# Side-chain swaps in a minibinder against pyridoxine 5'-phosphate synthase

This site on Bacteroidota pyridoxine 5'-phosphate synthase posed a mixed chemical problem. Its helices presented greasy methionine, leucine and isoleucine side chains, while the neighboring strands offered backbone hydrogen-bonding groups and acidic glutamates. A binder had to cover the nonpolar surface without burying polar groups unpaired.

Target sequence, possibly a single domain of the enzyme: MTLVPDAPDALTSNAGWDCIKHASFLTEVLNTFRSKGIRTSLFIETDNKQIEQAAKLGTDRVELYTGPYAERYPKEPATAIKPYIQAAETARKNGLSVNAGHDLNLHNLPLFYRSIPFTEEVSIGHALMVDALLMGLENSIKSYKNCLK

Starting binder, 71 residues: RELSPEELRRLAERIRTVVRELYEYAKASGDPRAARLLRELRRRIRRARNPEEVIRIFAEFADALELRFRR

The predicted pose of the binder on its target:
């Protein structure tokens, strides 16, 4: 289960947790899920201190918020990926599994995965819906899976 | 610029097909959150009275739906 800091009725997320500010709340929630045998992932930005704190709080995974990556990618792809490489390595060194999501698509995902090949899962949202309308769902799914090879 | 009534009808039918296929994919891949959202989306689209309503409902759900892909 991926925990996001937005209101429960929000349809989308656009920021990661401040795991330092919300340490008490997150500790309580993560302990509750752990007591039920549910694995957890925290939605988080590329700040090393936040990732290290997430590990201390006892989450199983982080999901890196890739909105900034997607925004920068068309103009400066090498600059866009650099914070994500360092954040993913920090997570790995602290025993966290790495997922990624937000605004990933068929254009920007290949560089992301090639740069961070230990990424376990990616979340694809509205891009998949549009791709499916344009080229069919089967071709869309095949294309996304090919990005992860 | 604006779609004709026929173009709108065709897009709505493509949306109905895509939503059905997405729901079946979400069920098969074990993504219960996506499956619940897609079930609700299908329900609302089924009740839509015209192509414009189908398109609007689909657009509302597009921002909330995420499917997961594993390596």
């Amino acid at each position: 289960m991926t925990l996001v800091p937005d209101a429960p009725d929000a349809l989308t997320s656009n920021a990661g947790w401040d795991c330092i500010k919300h340490a008490s709340f997150l500790t309580e929630v993560l302990n509750t899920f752990r007591s039920k045998g549910i694995r957890t992932s925290l939605f988080i930005e590329t700040d090393n201190k936040q990732i290290e704190q997430a590990a201390k709080l006892g989450t199983d995974r982080v999901e890196l918020y890739t909105g900034p990556y997607a925004e920068r990618y068309p103009k400066e792809p090498a600059t866009a990926i650099k914070p994500y490489i360092q954040a993913a390595e920090t997570a790995r060194k602290n025993g966290l599994s790495v997922n990624a999501g937000h605004d990933l698509n068929l254009h920007n995902l290949p560089l992301f995965y090639r740069s961070i090949p230990f990424t376990e899962e990616v979340s694809i949202g509205h891009a998949l819906m549009v791709d499916a309308l344009l080229m069919g769902l089967e071709n869309s799914i095949k294309s996304y899976k090919n990005c992860l090879k | 610029r604006e779609l004709s009534p026929e173009e709108l009808r065709r897009l709505a039918e493509r949306i109905r097909t895509v939503v059905r296929e997405l729901y079946e994919y979400a069920k098969a891949s074990g993504d219960p959150r996506a499956a619940r959202l897609l079930r609700e989306l299908r329900r609302r689209i089924r009740r839509a009275r015209n192509p414009e309503e189908v398109i609007r409902i689909f657009a509302e759900f597009a921002d909330a739906l995420e499917l997961r892909f594993r390596r």

All structures and binding outcomes described here were computed, not measured.

At the start, the binder's first and third helices lay against target M129, A132, L133, L137 and I141, and a short strand near its C terminus paired with target V122 and I124. Each round swapped one or two binder residues in the working design, meaning the best so far. Swaps were carried forward only when they improved the prediction.

## Round 1: L to A at position 65, R to F at position 70

Binder L65, in the loop before the strand, rested on target M129, and R70, in the strand, lay against target E121. The binder bearing both swaps was predicted to stick to the target less well than the starting design.

A65 made a backbone hydrogen bond with target H126 but left M129, while F70 stayed against E121. Binder R68 and R71 also lost contacts. The shorter side chain at 65 may have cost useful packing, though neither swap was tested alone.

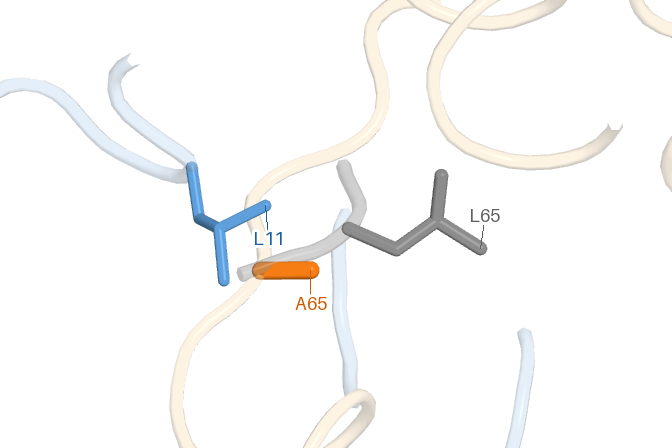
L to A at position 65 near target L11, with the old binder laid onto the new pose; the old side chain is gray, the new one orange and the target blue. Here and below, any dashes link polar atoms that lie close in one sampled model; only those that persist from model to model count as bonds in the text.

## Round 2: E to D at position 66, L to I at position 67

Binder E66, in the loop, touched target S123 and sat near the like-charged target E63. L67, in the strand, paired with target I124 and touched L128. In the model, these swaps appeared to leave the binder better at binding, and both were kept.

D66 hydrogen-bonded to S123, which binder R68 ceased to do, and I67 preserved the leucine's contacts. The shorter acid plausibly eased repulsion from E63, although isoleucine's preference for strands could also have helped.

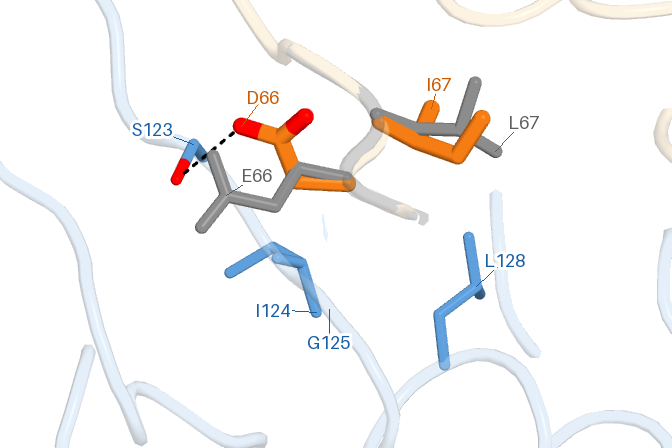
E to D at position 66 and L to I at position 67, with target S123, I124, G125 and L128.

## Round 3: L to I at position 65

Binder L65 leaned on target M129. Applied to the working design, the swap favored predicted binding and was carried forward.

I65 still met M129, and binder L22 gained contact with it too. Branching nearer the backbone may have improved the fit around the methionine.

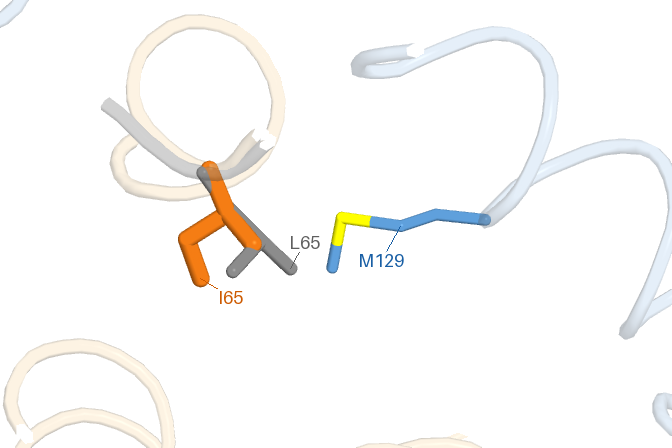
L to I at position 65, beside target M129.

## Round 4: D to P at position 66, R to N at position 71

Binder D66 touched target S123. The terminal R71 lay against target Y113 and E120 and hydrogen-bonded to the backbones of T119 and E120. With both swaps, the binder was predicted to stick far worse than the working design.

P66 only grazed the target, and N71 traded the backbone bonds for a hydrogen bond to Y113 and contact with target L148. Proline may have distorted the entry into the strand, but its effect was not isolated.

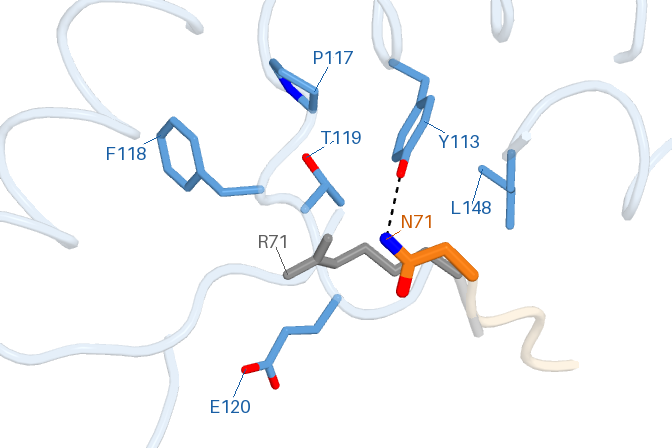
R to N at position 71, with target Y113, T119, E120 and L148.

## Round 5: E to I at position 21

Binder E21, in the first helix, brushed target L137. In the model, the swap appeared to leave the binder far worse at binding.

No reliable pose emerged, so contacts could not explain the loss.

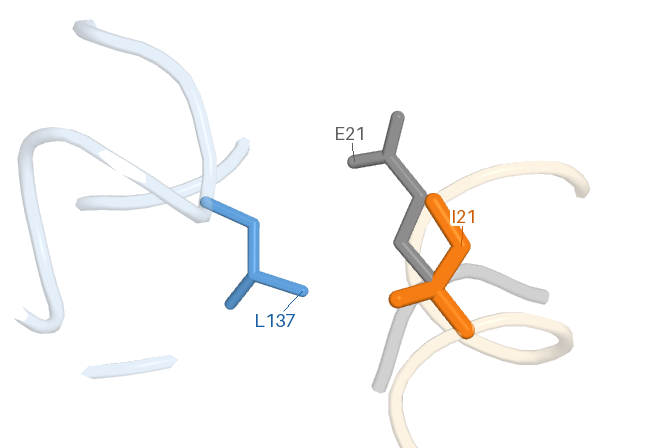
E to I at position 21, near target L137.

## Round 6: F to Y at position 58

Binder F58, in the third helix, covered target M129 and L133. Applied to the working design, the swap favored computed binding and was kept.

Y58 held that packing and added a hydrogen bond to the M129 backbone. Binder D63 gained one to target H126, while L22 and A62 lost contacts. The hydroxyl probably helped by satisfying a backbone group beside the greasy patch.

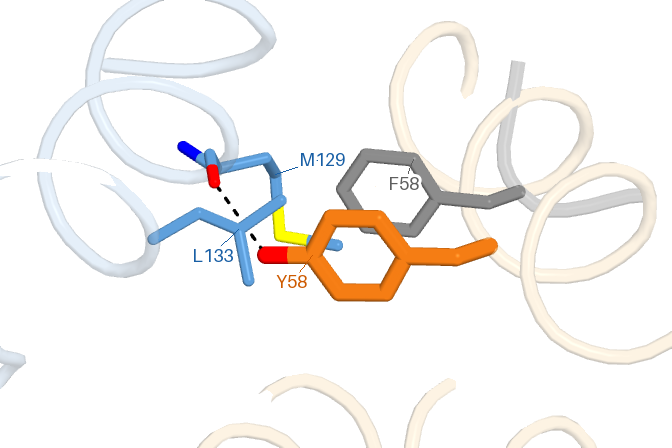
F to Y at position 58, with target M129 and L133.

## Round 7: I to H at position 65, I to Y at position 67

Binder I65 sat on target M129, and I67 paired with target I124 and touched L128. The binder bearing these swaps was expected to stick far worse than the working design.

Y67 retained the strand contacts, but H65 left M129 and merely skimmed target G125. Lost nonpolar packing was a likely cause, though the tyrosine's bulk could have contributed.

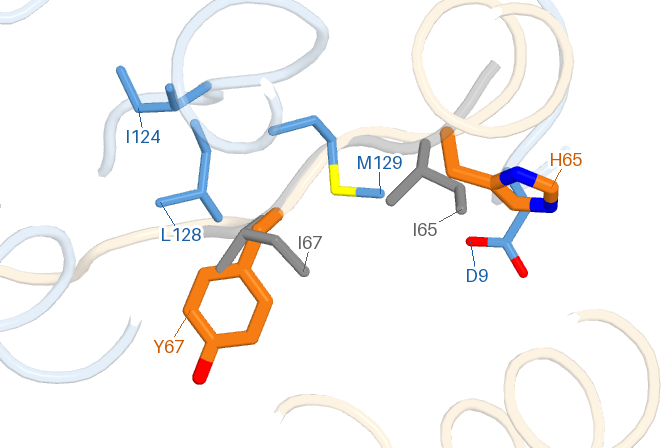
I to H at position 65 and I to Y at position 67, with target D9, I124, L128 and M129.

## Round 8: D to Q at position 63

Binder D63, in the third helix, hydrogen-bonded to target H126. In the model, the swap appeared to leave binding no better or worse.

Q63 made only glancing contact with target L11, T12 and H126, which suggested that the lost bond had been worth little.

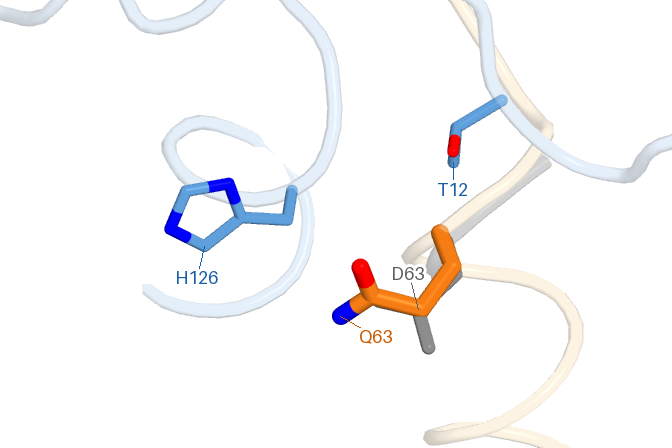
D to Q at position 63, with target T12 and H126.

## Round 9: R to Q at position 71

Binder R71 lay on target Y113 and paired with the E120 backbone. Applied to the working design, the swap was neutral for predicted binding.

Q71 hydrogen-bonded to Y113 instead. Neither the positive charge nor the terminal backbone pairing seemed essential.

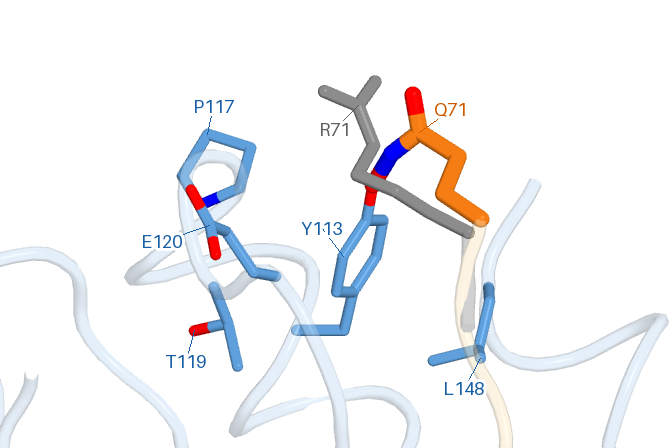
R to Q at position 71, with target Y113, T119 and E120.

## Round 10: E to Q at position 21, D to N at position 63

Binder E21 grazed target L137, and D63 bonded to target H126. The binder bearing both amides was predicted to stick about as well as the working design.

Q21 still brushed L137, and N63 lost the hydrogen bond. Neither charge seemed necessary, so isoleucine's trouble at 21 may have come from its greasiness or weaker helix preference.

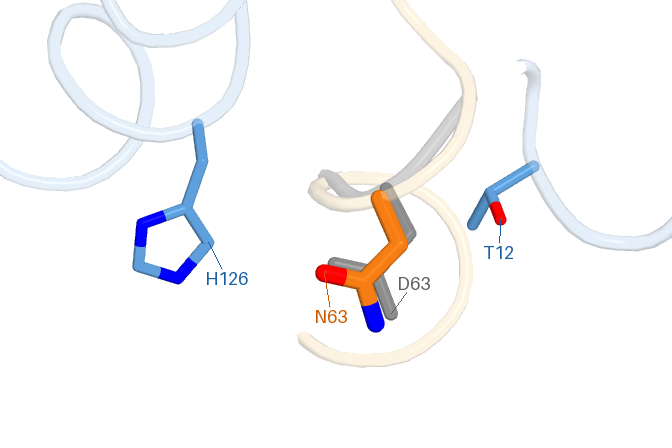
D to N at position 63, with target T12 and H126.

## Round 11: I to V at position 67, R to S at position 71

Binder I67 met target I124 and L128, and R71 met target Y113 and E120. In the model, the pair appeared to make binding neither better nor worse.

Both smaller residues preserved those contacts, and S71 also bonded to the backbone of target T119, while binder F69 lost touch with target K145. The intact strand pairing probably explained the tolerance.

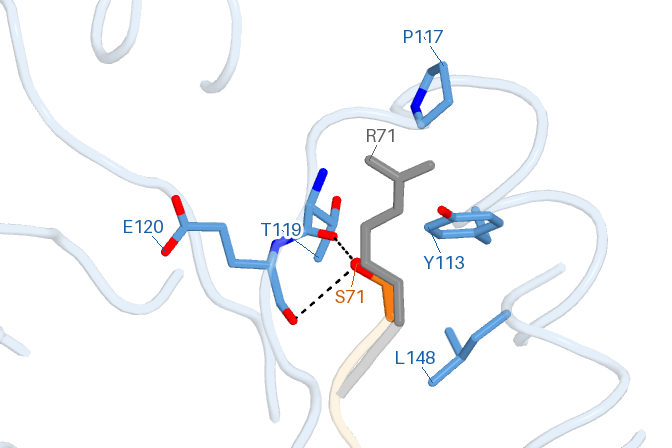
R to S at position 71, with target Y113, T119 and E120.

## Round 12: R to A at position 56

Binder R56, in the third helix, had no lasting contact with the target. Applied to the working design, the swap was computed to be binding-neutral.

A56 made none either, as expected of a position outside the interface.

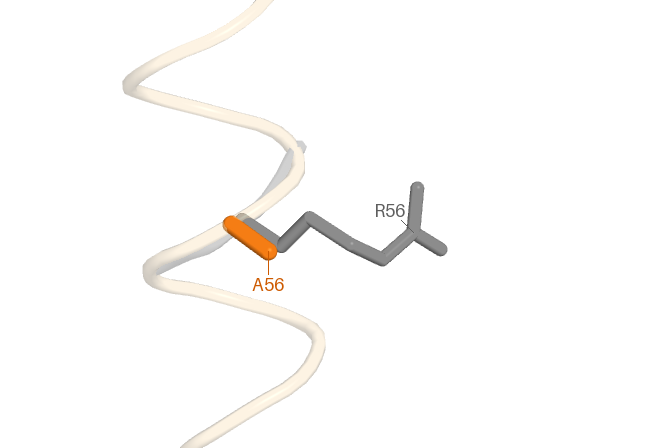
R to A at position 56, with no target residue close enough to draw.

## Round 13: I to Q at position 65

Binder I65 rested against target M129. The binder bearing glutamine there was predicted to stick far worse than the working design.

Q65 left M129 and only skimmed target G125. Binder L22 and F61 picked up contact with the methionine, apparently without compensating. This lone swap gave the clearest evidence that position 65 needed a nonpolar side chain reaching M129.

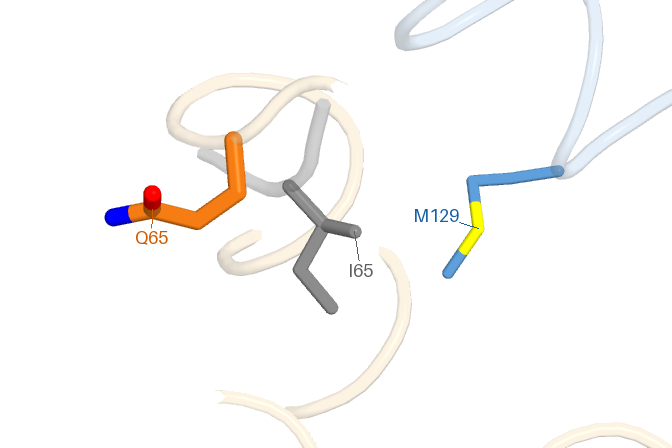
I to Q at position 65, beside target M129.

## Round 14: D to Q at position 31

Binder D31, in the loop after the first helix, made no steady target contact. In the model, the swap appeared to leave the binder better at binding, and it joined the working design.

Q31 also stayed clear of the target, and binder D66 lost its packing against target S123. The contacts did not explain the gain.

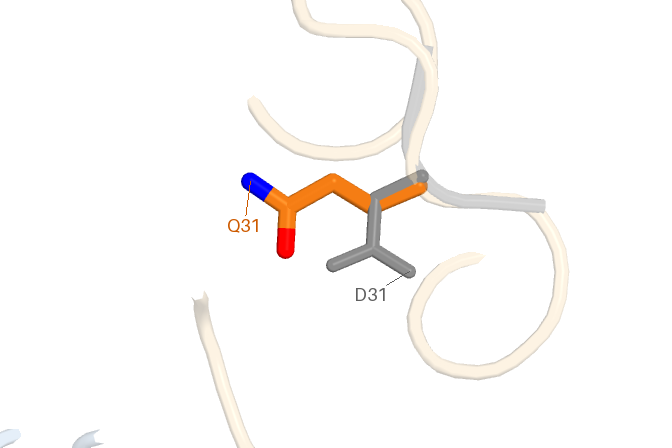
D to Q at position 31, with no target residue close enough to draw.

## Round 15: L to M at position 41, R to E at position 70

Binder L41, in the second helix, scarcely reached target M129, while R70 formed a salt bridge with target E121. Applied to the working design, the swaps were neutral for modelled binding.

M41 remained marginal, and E70 lay against E121 despite their like charges. The salt bridge seemed dispensable, unless the methionine masked its loss.

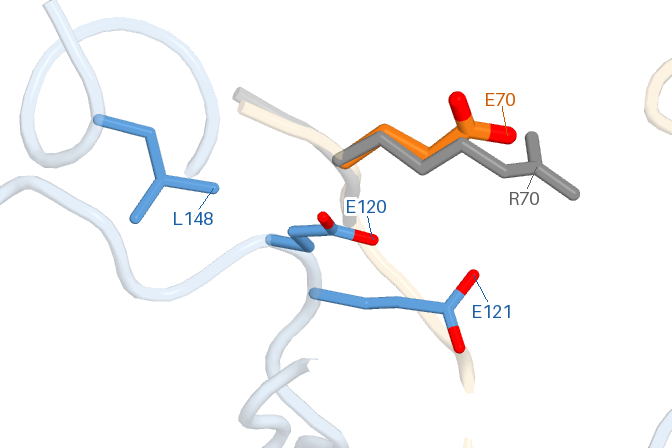
R to E at position 70, with target E120, E121 and L148.

## Round 16: Y to E at position 25

Binder Y25, in the first helix, lay on target I141. The binder bearing the swap was predicted to stick less well than the working design.

E25 still reached I141, but a charged side chain probably covered that nonpolar residue less favorably than an aromatic ring.

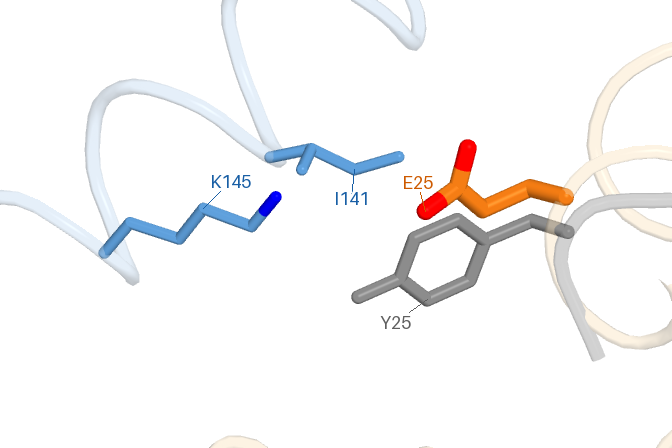
Y to E at position 25, with target I141 and K145.

## Round 17: A to G at position 62, R to M at position 71

Binder A62, in the third helix, nestled against target H126 and M129, and R71 met target Y113, T119 and E120. In the model, these swaps appeared to weaken binding.

G62 exchanged its packing for a backbone bond with H126, binder D63 lost its bond to that histidine, and M71 retained only Y113. Since position 71 had tolerated other swaps, glycine's lost packing and flexibility were the likelier, though unproven, cause.

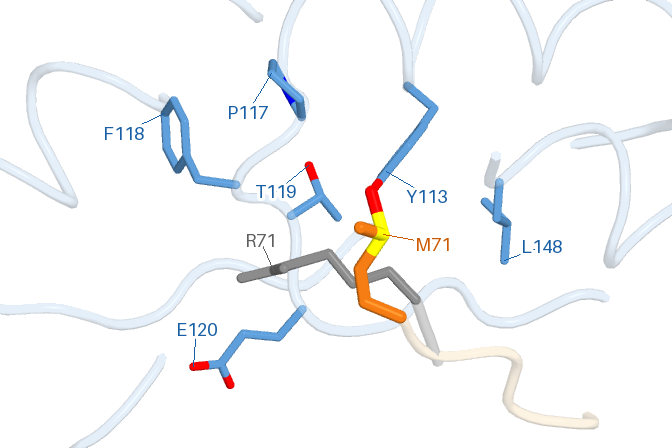
R to M at position 71, with target Y113, T119 and E120.

## Round 18: A to I at position 64

Binder A64, ending the third helix, had no persistent target contact in the working design. Applied there, the swap was predicted to be binding-neutral.

I64 found no steady partner either, so the added bulk apparently went unused.

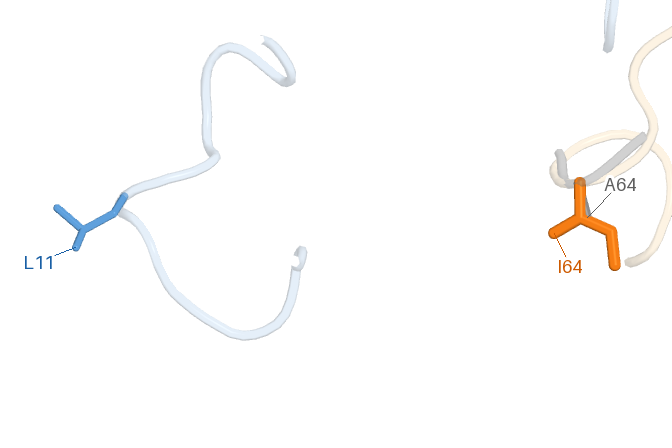
A to I at position 64, near target L11.

## Round 19: I to V at position 67, F to I at position 69

Binder I67 met target I124 and L128. F69, in the strand, paired with target V122 and lay among I124, L128, I141, Y144 and K145. The binder bearing both swaps was predicted to stick worse than the working design.

V67 held its contacts, but I69 no longer reached L128 or K145. Binder I65 also left target M129, and R71 lost its pairing with target E120. Valine had been tolerated in round 11, which pointed toward the missing ring without isolating it.

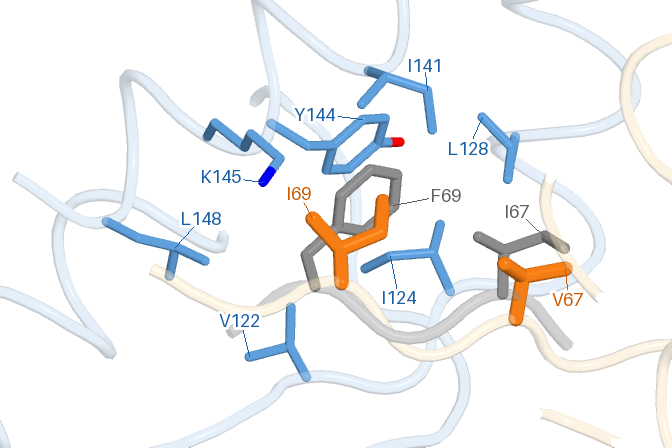
I to V at position 67 and F to I at position 69, with target V122, I124, L128, I141, Y144 and K145.

## The resulting design and what the target wanted

The best design came from round 14, and its predicted binding was far better than the start's, with a confidently modelled interface. It carried D to Q at position 31, F to Y at position 58, L to I at position 65, E to D at position 66 and L to I at position 67.

Final sequence: RELSPEELRRLAERIRTVVRELYEYAKASGQPRAARLLRELRRRIRRARNPEEVIRIYAEFADAIDIRFRR

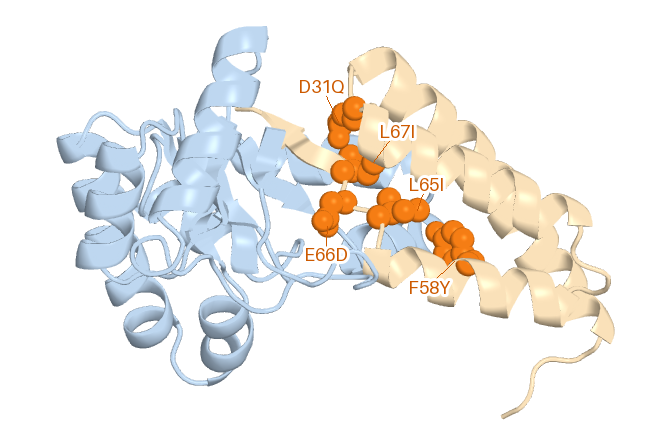
The whole final complex, with the target pale blue, the binder pale orange and side chains that differ from the start as orange spheres.

The predictions favored nonpolar cover for the target's helices, especially M129. On the binder, that meant isoleucine at 65, tyrosine at 58 for packing plus a hydrogen bond, and probably alanine at 62. Tyrosine at 25 suited target I141. Binder R14, I15, V18 and L22 covered target A132, L133 and L137 but were never varied.

They also favored a strand paired with target V122 and I124, with a branched aliphatic residue at binder position 67, probably an aromatic ring at 69, and the short acid D66 leading in. Binder R68 bridged target E63 and E121, though its importance went untested. Positions 56, 63, 64, 70 and 71 tolerated change, and glutamine was preferred at 31 for no evident reason.

The predictions argued most directly against glutamine at 65, isoleucine at 21 and glutamate at 25. Paired swaps also cast suspicion on alanine or histidine at 65, proline at 66, tyrosine at 67, glycine at 62 and a smaller side chain at 69.